# A minibinder against taurine dioxygenase

Our starting design is an 83-residue minibinder that lays two helices across a mostly helical surface of taurine dioxygenase from Balneolaceae.

Here is the target: MEPNNPLIERQLIVDLLYGDENYMKEFAEASVDSFTEFQQHFKEALIKNDEIKLRNAGHKIKPVAQMMNLYHIVEMYEKSKDLIGTNNRDEIKQLIREMDTYCGKLLVELKEFI

And here is the starting binder: EEEEEEREIKRLLPFLKILERAFRRQRRKGKKISKAHITAGKDIAEYFEDFVKDDDVGDDENEEIIEEISEFIELLDEFAKNN

The two are predicted to dock like this:
């Protein structure tokens, strides 16, 4: 239900890679791998209260997200650092659901480049 | 667990290599690489370098990754001069 509000600005990736369709495909494939792994590690870290795993996942994804101007995923990651280890289980579960929804949409959009 | 961490660091390098290939292709075509793209590439590389240095890294196996990142940054500086 979001046909006119994609998460990815395709033109940013086209500009970054000078319109090379093969490199754009490789970039998208690597991005799918990175965000798939991030989605899993982010969730696991919050469930297990593993601050080291959370920080590692965030540090790896932030540069990739910044290349594509994906600021919302970074905001959710930063919020998770405030919540991890607290007794706010409902807020943690809600953040996990929001991240899962965001990453799901993002991965669909990335796969359209492949 | 420690092997898993090392493998995740290596996954960051493909993005730098894709950027390197794209920039080199532009240069082979006789075209300029925009200053904004050179800056973005350096920001990405420095961000990766800081990550490798900050997260319980400083082990010898990570030094090779740091050298690869540094070589990419030097390449971008060369592109800026020869643009």
């Amino acid at each position: 239900m979001e046909p006119n509000n994609p998460l990815i600005e395709r033109q940013l990736i086209v500009d970054l890679l000078y319109g090379d369709e093969n490199y754009m495909k490789e970039f998208a494939e690597a991005s799918v791998d990175s965000f798939t792994e991030f989605q899993q590690h982010f969730k696991e870290a919050l469930i297990k209260n593993d601050e080291i795993k959370l920080r590692n996942a965030g540090h790896k994804i932030k540069p990739v997200a910044q290349m594509m101007n994906l600021y919302h995923i970074v905001e959710m990651y930063e919020k998770s650092k405030d919540l991890i280890g607290t007794n706010n289980r409902d807020e943690i579960k809600q953040l996990i659901r929001e991240m899962d929804t965001y990453c799901g949409k993002l991965l669909v959009e990335l796969k359209e480049f492949i | 667990e420690e092997e898993e961490e090392e493998r995740e660091i290596k996954r960051l390098l493909p993005f730098l290599k894709i950027l390197e290939r794209a920039f080199r292709r532009q240069r082979r075509k006789g075209k300029k690489i925009s200053k904004a793209h050179i800056t973005a590439g350096k920001d990405i590389a420095e961000y990766f370098e800081d990550f490798v240095k900050d997260d319980d890294v400083g082990d010898d196996e990570n030094e090779e990754i740091i050298e690869e990142i540094s070589e990419f940054i030097e390449l971008l500086d060369e592109f800026a001069k020869n643009n």

Every structure and outcome we discuss is a computed prediction, untested by experiment.

On the binder's first helix, F15 and I18 settle into a largely hydrophobic patch around target F27. Flanking them, binder E8, R11, R21 and R25 form salt bridges with target K60, E37, E26 and D20, respectively. On the second helix, H37 hydrogen-bonds to target Y18 and the backbone of target D15, while I44, Y47, F48 and F51 follow the target from H59 to M67.

Mutations always refer to the binder, and each variant is compared with the incumbent, the best design so far.

1. For E5D+F48W, predicted binding to the target is steady. Binder F48 rests against target P63, whereas tryptophan finds no lasting partner, and position 5 only grazes the target either way. The F48 contact therefore looks dispensable. We keep the starting design.

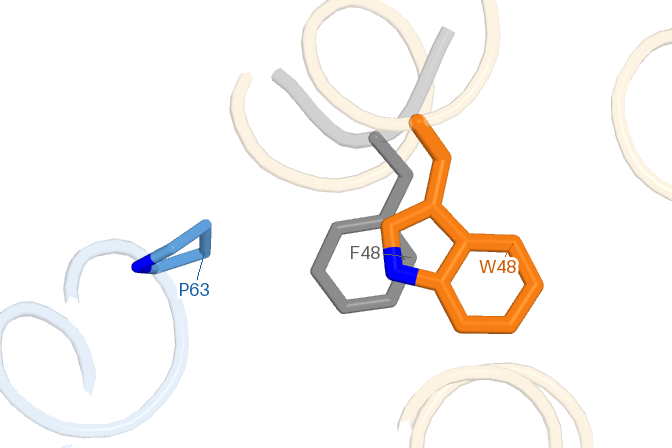
F48W beside target P63, with the old side chain gray, the new one orange and the target's residues blue. In every panel, a dashed line is a polar contact in that particular model; the text counts only contacts that most of the models share.

2. With I18E+Y47F, modelled target engagement falls below the incumbent's. Binder I18 nestles among target L17, Y23, E26 and F27, and Y47 lies against target K62 and P63. The variant cannot be placed reliably. Burying a carboxylate beside target E26 is a plausible cause, although the tyrosine hydroxyl disappears too.

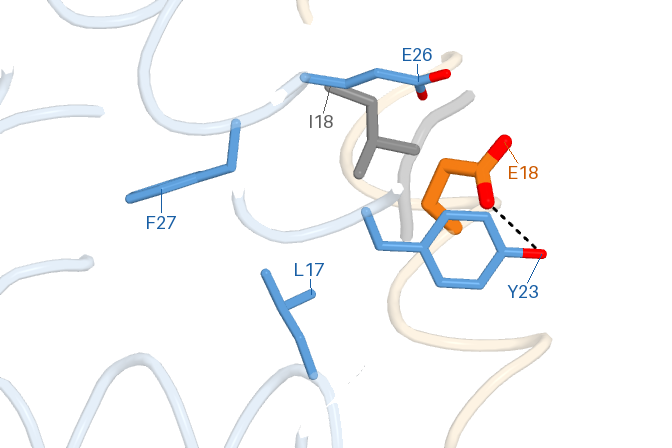
I18E among target L17, Y23, E26 and F27.

3. According to the prediction, S34W+F51T makes the binder worse at holding the target. Binder S34, in a loop, brushes target Y18, and F51 leans on target H59. With no dependable structure for the variant, we can suspect either crowding by tryptophan or the loss of an aromatic contact.

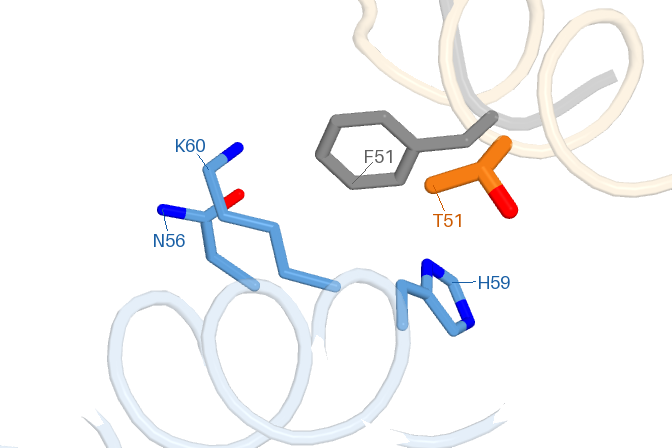
F51T near target N56, H59 and K60, with the variant laid onto the earlier design's pose.

4. For I18K+H37L, computed binding is lower, and the binder's placement becomes uncertain. Lysine brings charge into the hydrophobic patch, while leucine cannot make histidine's hydrogen bonds to target D15 and Y18. Either change could be responsible.

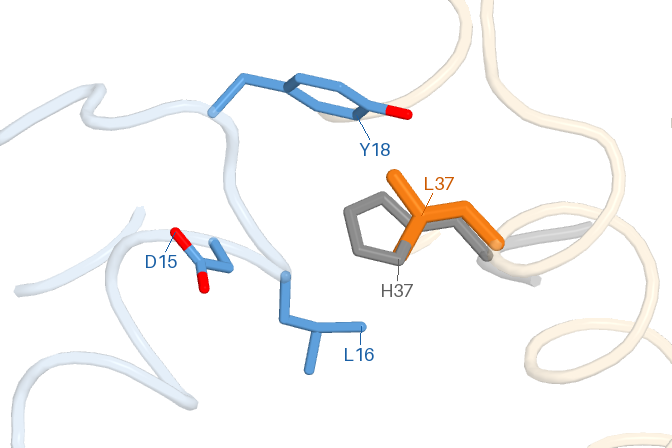
H37L beside target D15, L16 and Y18, overlaid on the earlier pose.

5. R25H+H37W reduces predicted engagement relative to the incumbent, leaving no clear binding arrangement. Histidine, shorter than arginine and mostly neutral, probably gives up the salt bridge to target D20. Tryptophan may also be too bulky for the spot where H37 meets target D15, L16 and Y18.

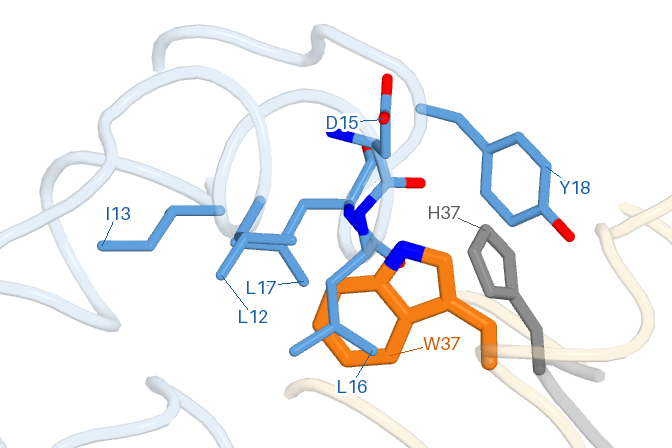
H37W superimposed on the earlier pose, near target D15, L16, L17 and Y18.

6. F15L+Y47D is predicted to leave the binder no better or worse at holding the target. Leucine keeps phenylalanine's contacts with target F27, A30 and V64, but lets go of S31 and M67. Aspartate still touches target P63, though not K62. Neither aromatic ring seems essential, but without a gain the incumbent stays.

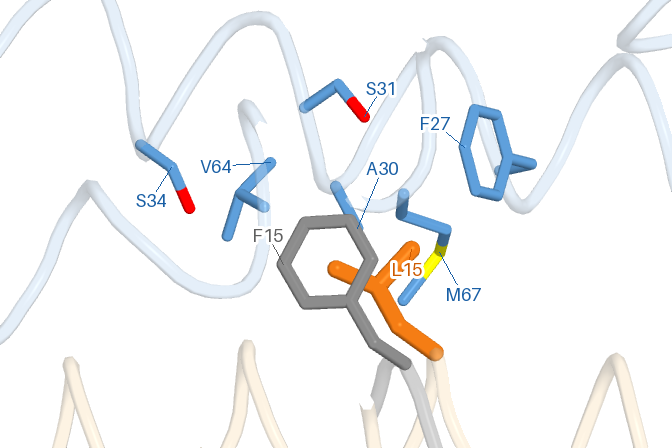
F15L amid target F27, A30, S31, S34, V64 and M67.

7. For I18F+D55E, expected binding is lower, and no trustworthy pose emerges. Binder D55 has no persistent target contact, so suspicion falls on position 18. Phenylalanine is hydrophobic too, which suggests that the space between target Y23 and F27 also selects for size and shape.

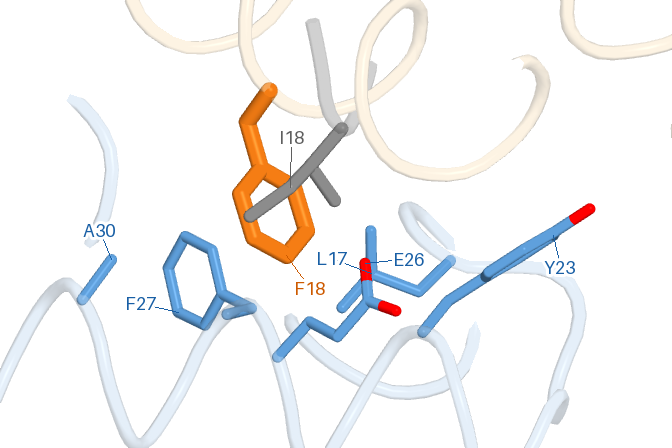
I18F with target L17, Y23, E26, F27 and A30.

8. With I18T+H37Q, modelled engagement is reduced, and we cannot tell where the binder sits. Threonine keeps isoleucine's branching but offers target Y23 and F27 a smaller, more polar surface. Glutamine can hydrogen-bond, but lacks the ring that histidine sets against target D15, L16 and Y18. Both may contribute.

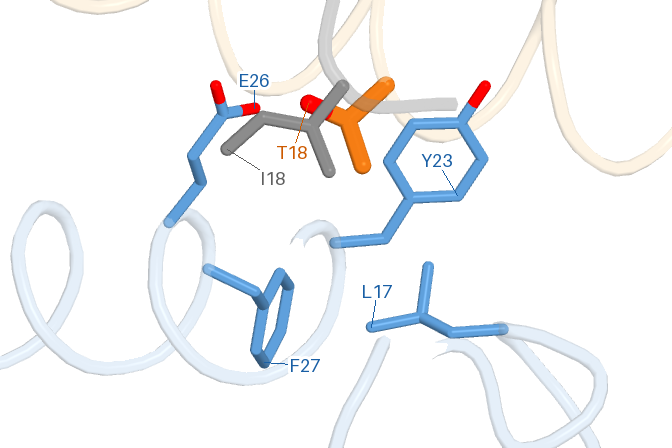
I18T next to target L17, Y23, E26 and F27.

9. According to the prediction, F15L+R25K leaves the binder's hold about the same. Leucine again meets target F27, A30 and V64, this time reaching M67 as well, and lysine preserves the salt bridge to target D20. Conserving each side chain's character appears sufficient here. Neither mutation is adopted from this variant.

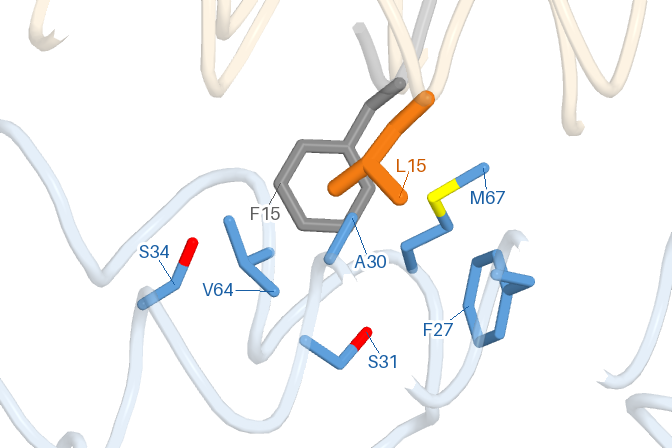
F15L facing target F27, A30, V64 and M67.

10. For R11E+I18A, predicted binding is lower, with no well-defined complex. Binder R11 pairs with target E37, so glutamate would turn attraction into repulsion. Alanine would leave much of isoleucine's space beside target Y23 and F27 empty. We cannot separate these costs.

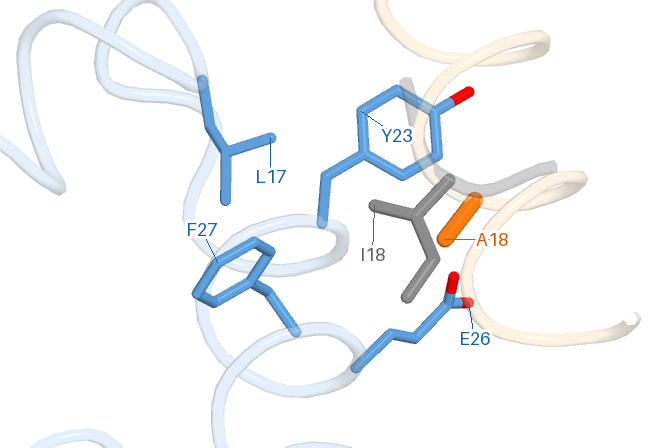
I18A surrounded by target L17, Y23, E26 and F27.

11. R21Q+A22M lowers computed engagement relative to the incumbent, and the pose is unresolved. Binder R21 lies along target Y23 and pairs with target E26, using a charge that glutamine lacks. Binder A22 tucks against target L17 and Y23, where methionine may not fit.

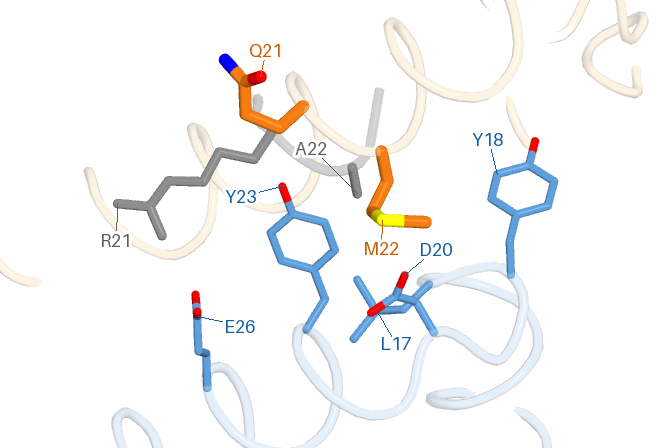
R21Q+A22M near target L17, Y18, D20, Y23 and E26.

12. With R24H+Y47D, the binder is predicted to hold the target about as well as before. Position 24 makes no sustained contact with either side chain. Aspartate at 47 again keeps target P63 and loses K62, supporting the idea that this position is tolerant. The starting design remains the incumbent.

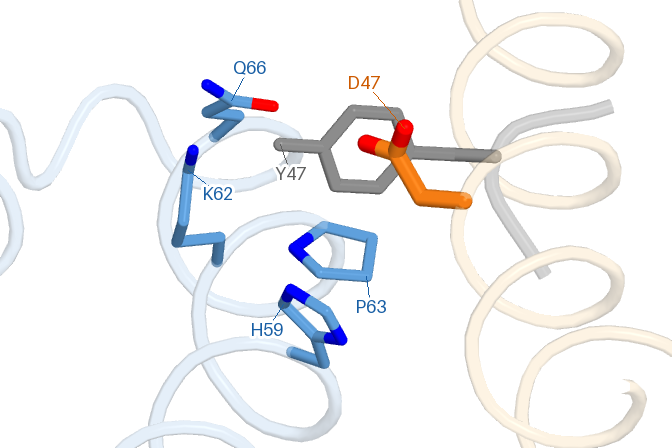
Y47D alongside target H59, K62, P63 and Q66.

13. For A40M+E49R, predicted binding is far higher. Alanine at 40 has no stable partner on the target, but methionine reaches target M67, plausibly filling a hydrophobic gap with its long, flexible chain. Position 49 stays out of steady contact, though reversing its charge could matter indirectly, so we cannot credit methionine alone. Elsewhere, binder R11, I33 and I44 gain contacts with target S34, Y18 and P63, respectively, while H37 loses its hydrogen bond to target D15 and its packing against target Y18. Both mutations carry forward in the new incumbent.

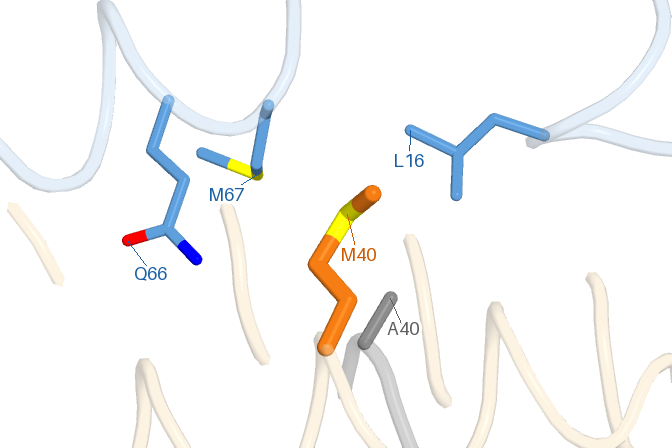
A40M with target L16, Q66 and M67.

14. P14K+F15L improves modelled engagement over that incumbent. Leucine retains target F27, A30 and V64 and releases S31 and M67, while neither residue at 14 steadily touches the target. Nearby contacts shift: binder R11 gains target A30, and binder L12 trades target P63 for K60. Since F15L brings no gain in variants 6 and 9, removing a proline may be what helps, by regularizing the helix. But the background differs too, so this is only an inference. We carry both mutations forward.

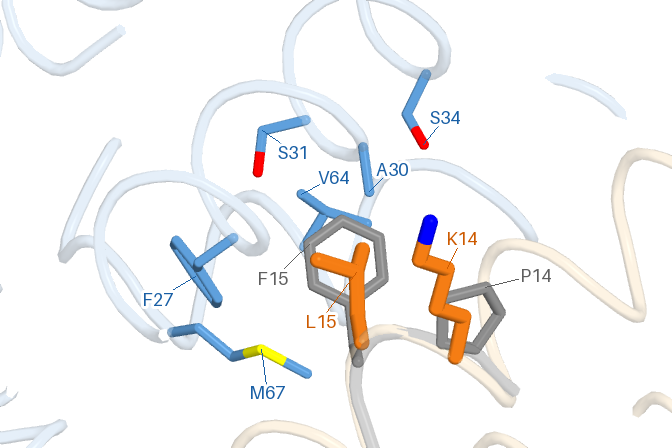
P14K+F15L opposite target F27, A30, S31, S34, V64 and M67.

15. According to the prediction, E5D+H37Q weakens the binder's hold. Aspartate keeps the salt bridge that binder E5 now makes with target K60. Glutamine keeps the contacts with target Y18 and adds a hydrogen bond to the target's D15 backbone, but no longer packs against D15 or L16. Binder S34 also loses its backbone hydrogen bond to target Y18. Histidine's shape may thus matter beyond its hydrogen bonding.

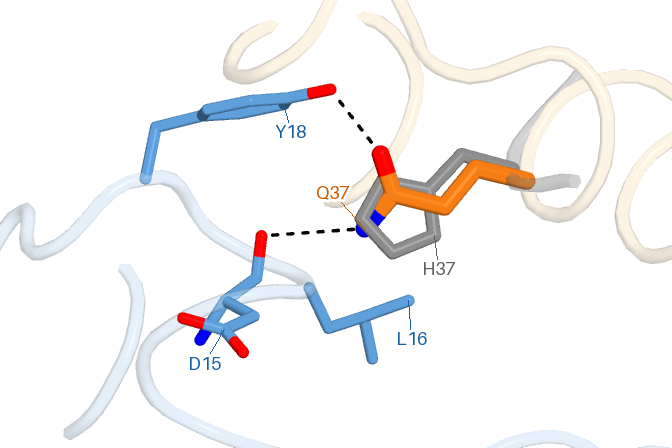
H37Q beside target D15, L16 and Y18.

16. For L19V+G41S, predicted binding is steady. Valine touches target L16 just as leucine does, and position 41 has no regular contact before or after. Binder I18 and F23 pick up target L17 and L16, respectively, while H37 parts from target Y18, and these shifts may offset each other. The incumbent stands.

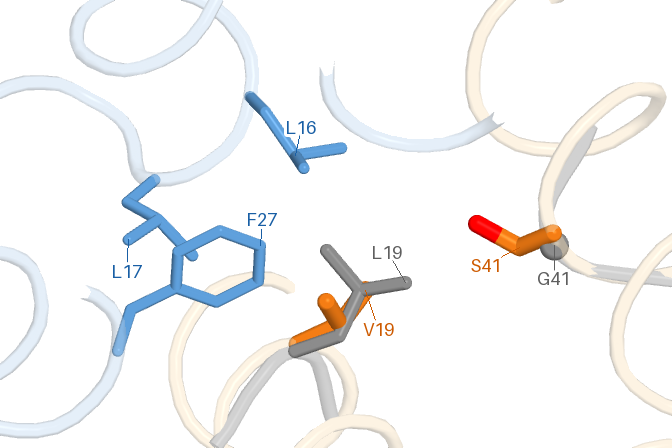
L19V+G41S near target L16, L17 and F27.

The best design overall is variant 14, which carries P14K+F15L+A40M+E49R. It has a confidently modelled interface and is predicted to bind far better than the start.

Here is its sequence: EEEEEEREIKRLLKLLKILERAFRRQRRKGKKISKAHITMGKDIAEYFRDFVKDDDVGDDENEEIIEEISEFIELLDEFAKNN

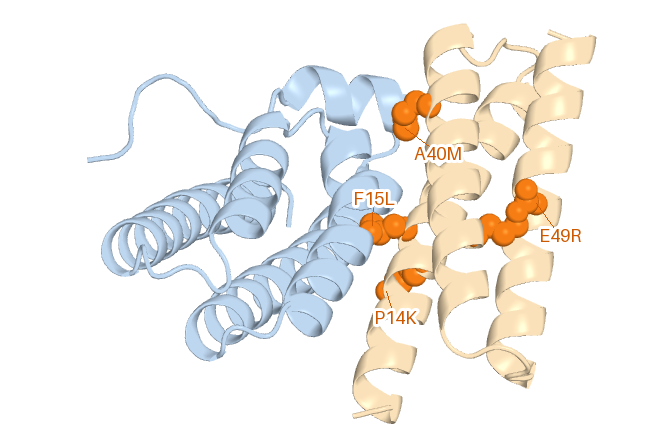
The whole final complex, with the target pale blue, the binder pale orange and the side chains that differ from the start as orange spheres.

So what does this target want from a binder? The predictions favor a closely fitted hydrophobic center: isoleucine at 18 against target Y23 and F27, leucine or phenylalanine at 15, leucine or valine at 19, and methionine at 40 reaching target L16 and M67. They favor histidine at 37 beside target Y18, probably a small residue at 22, and positive side chains at 11, 21 and 25 facing target E37, E26 and D20. Lysine in place of proline at 14 and arginine at 49 accompany the gains without steady target contacts, while 47 and 48 appear tolerant.

The predictions argue against charged, polar, smaller or aromatic replacements at 18, against replacing H37, and against giving up those salt bridges. Because every mutation here comes with a partner, the firmest lessons are those that recur, at binder positions 18 and 37.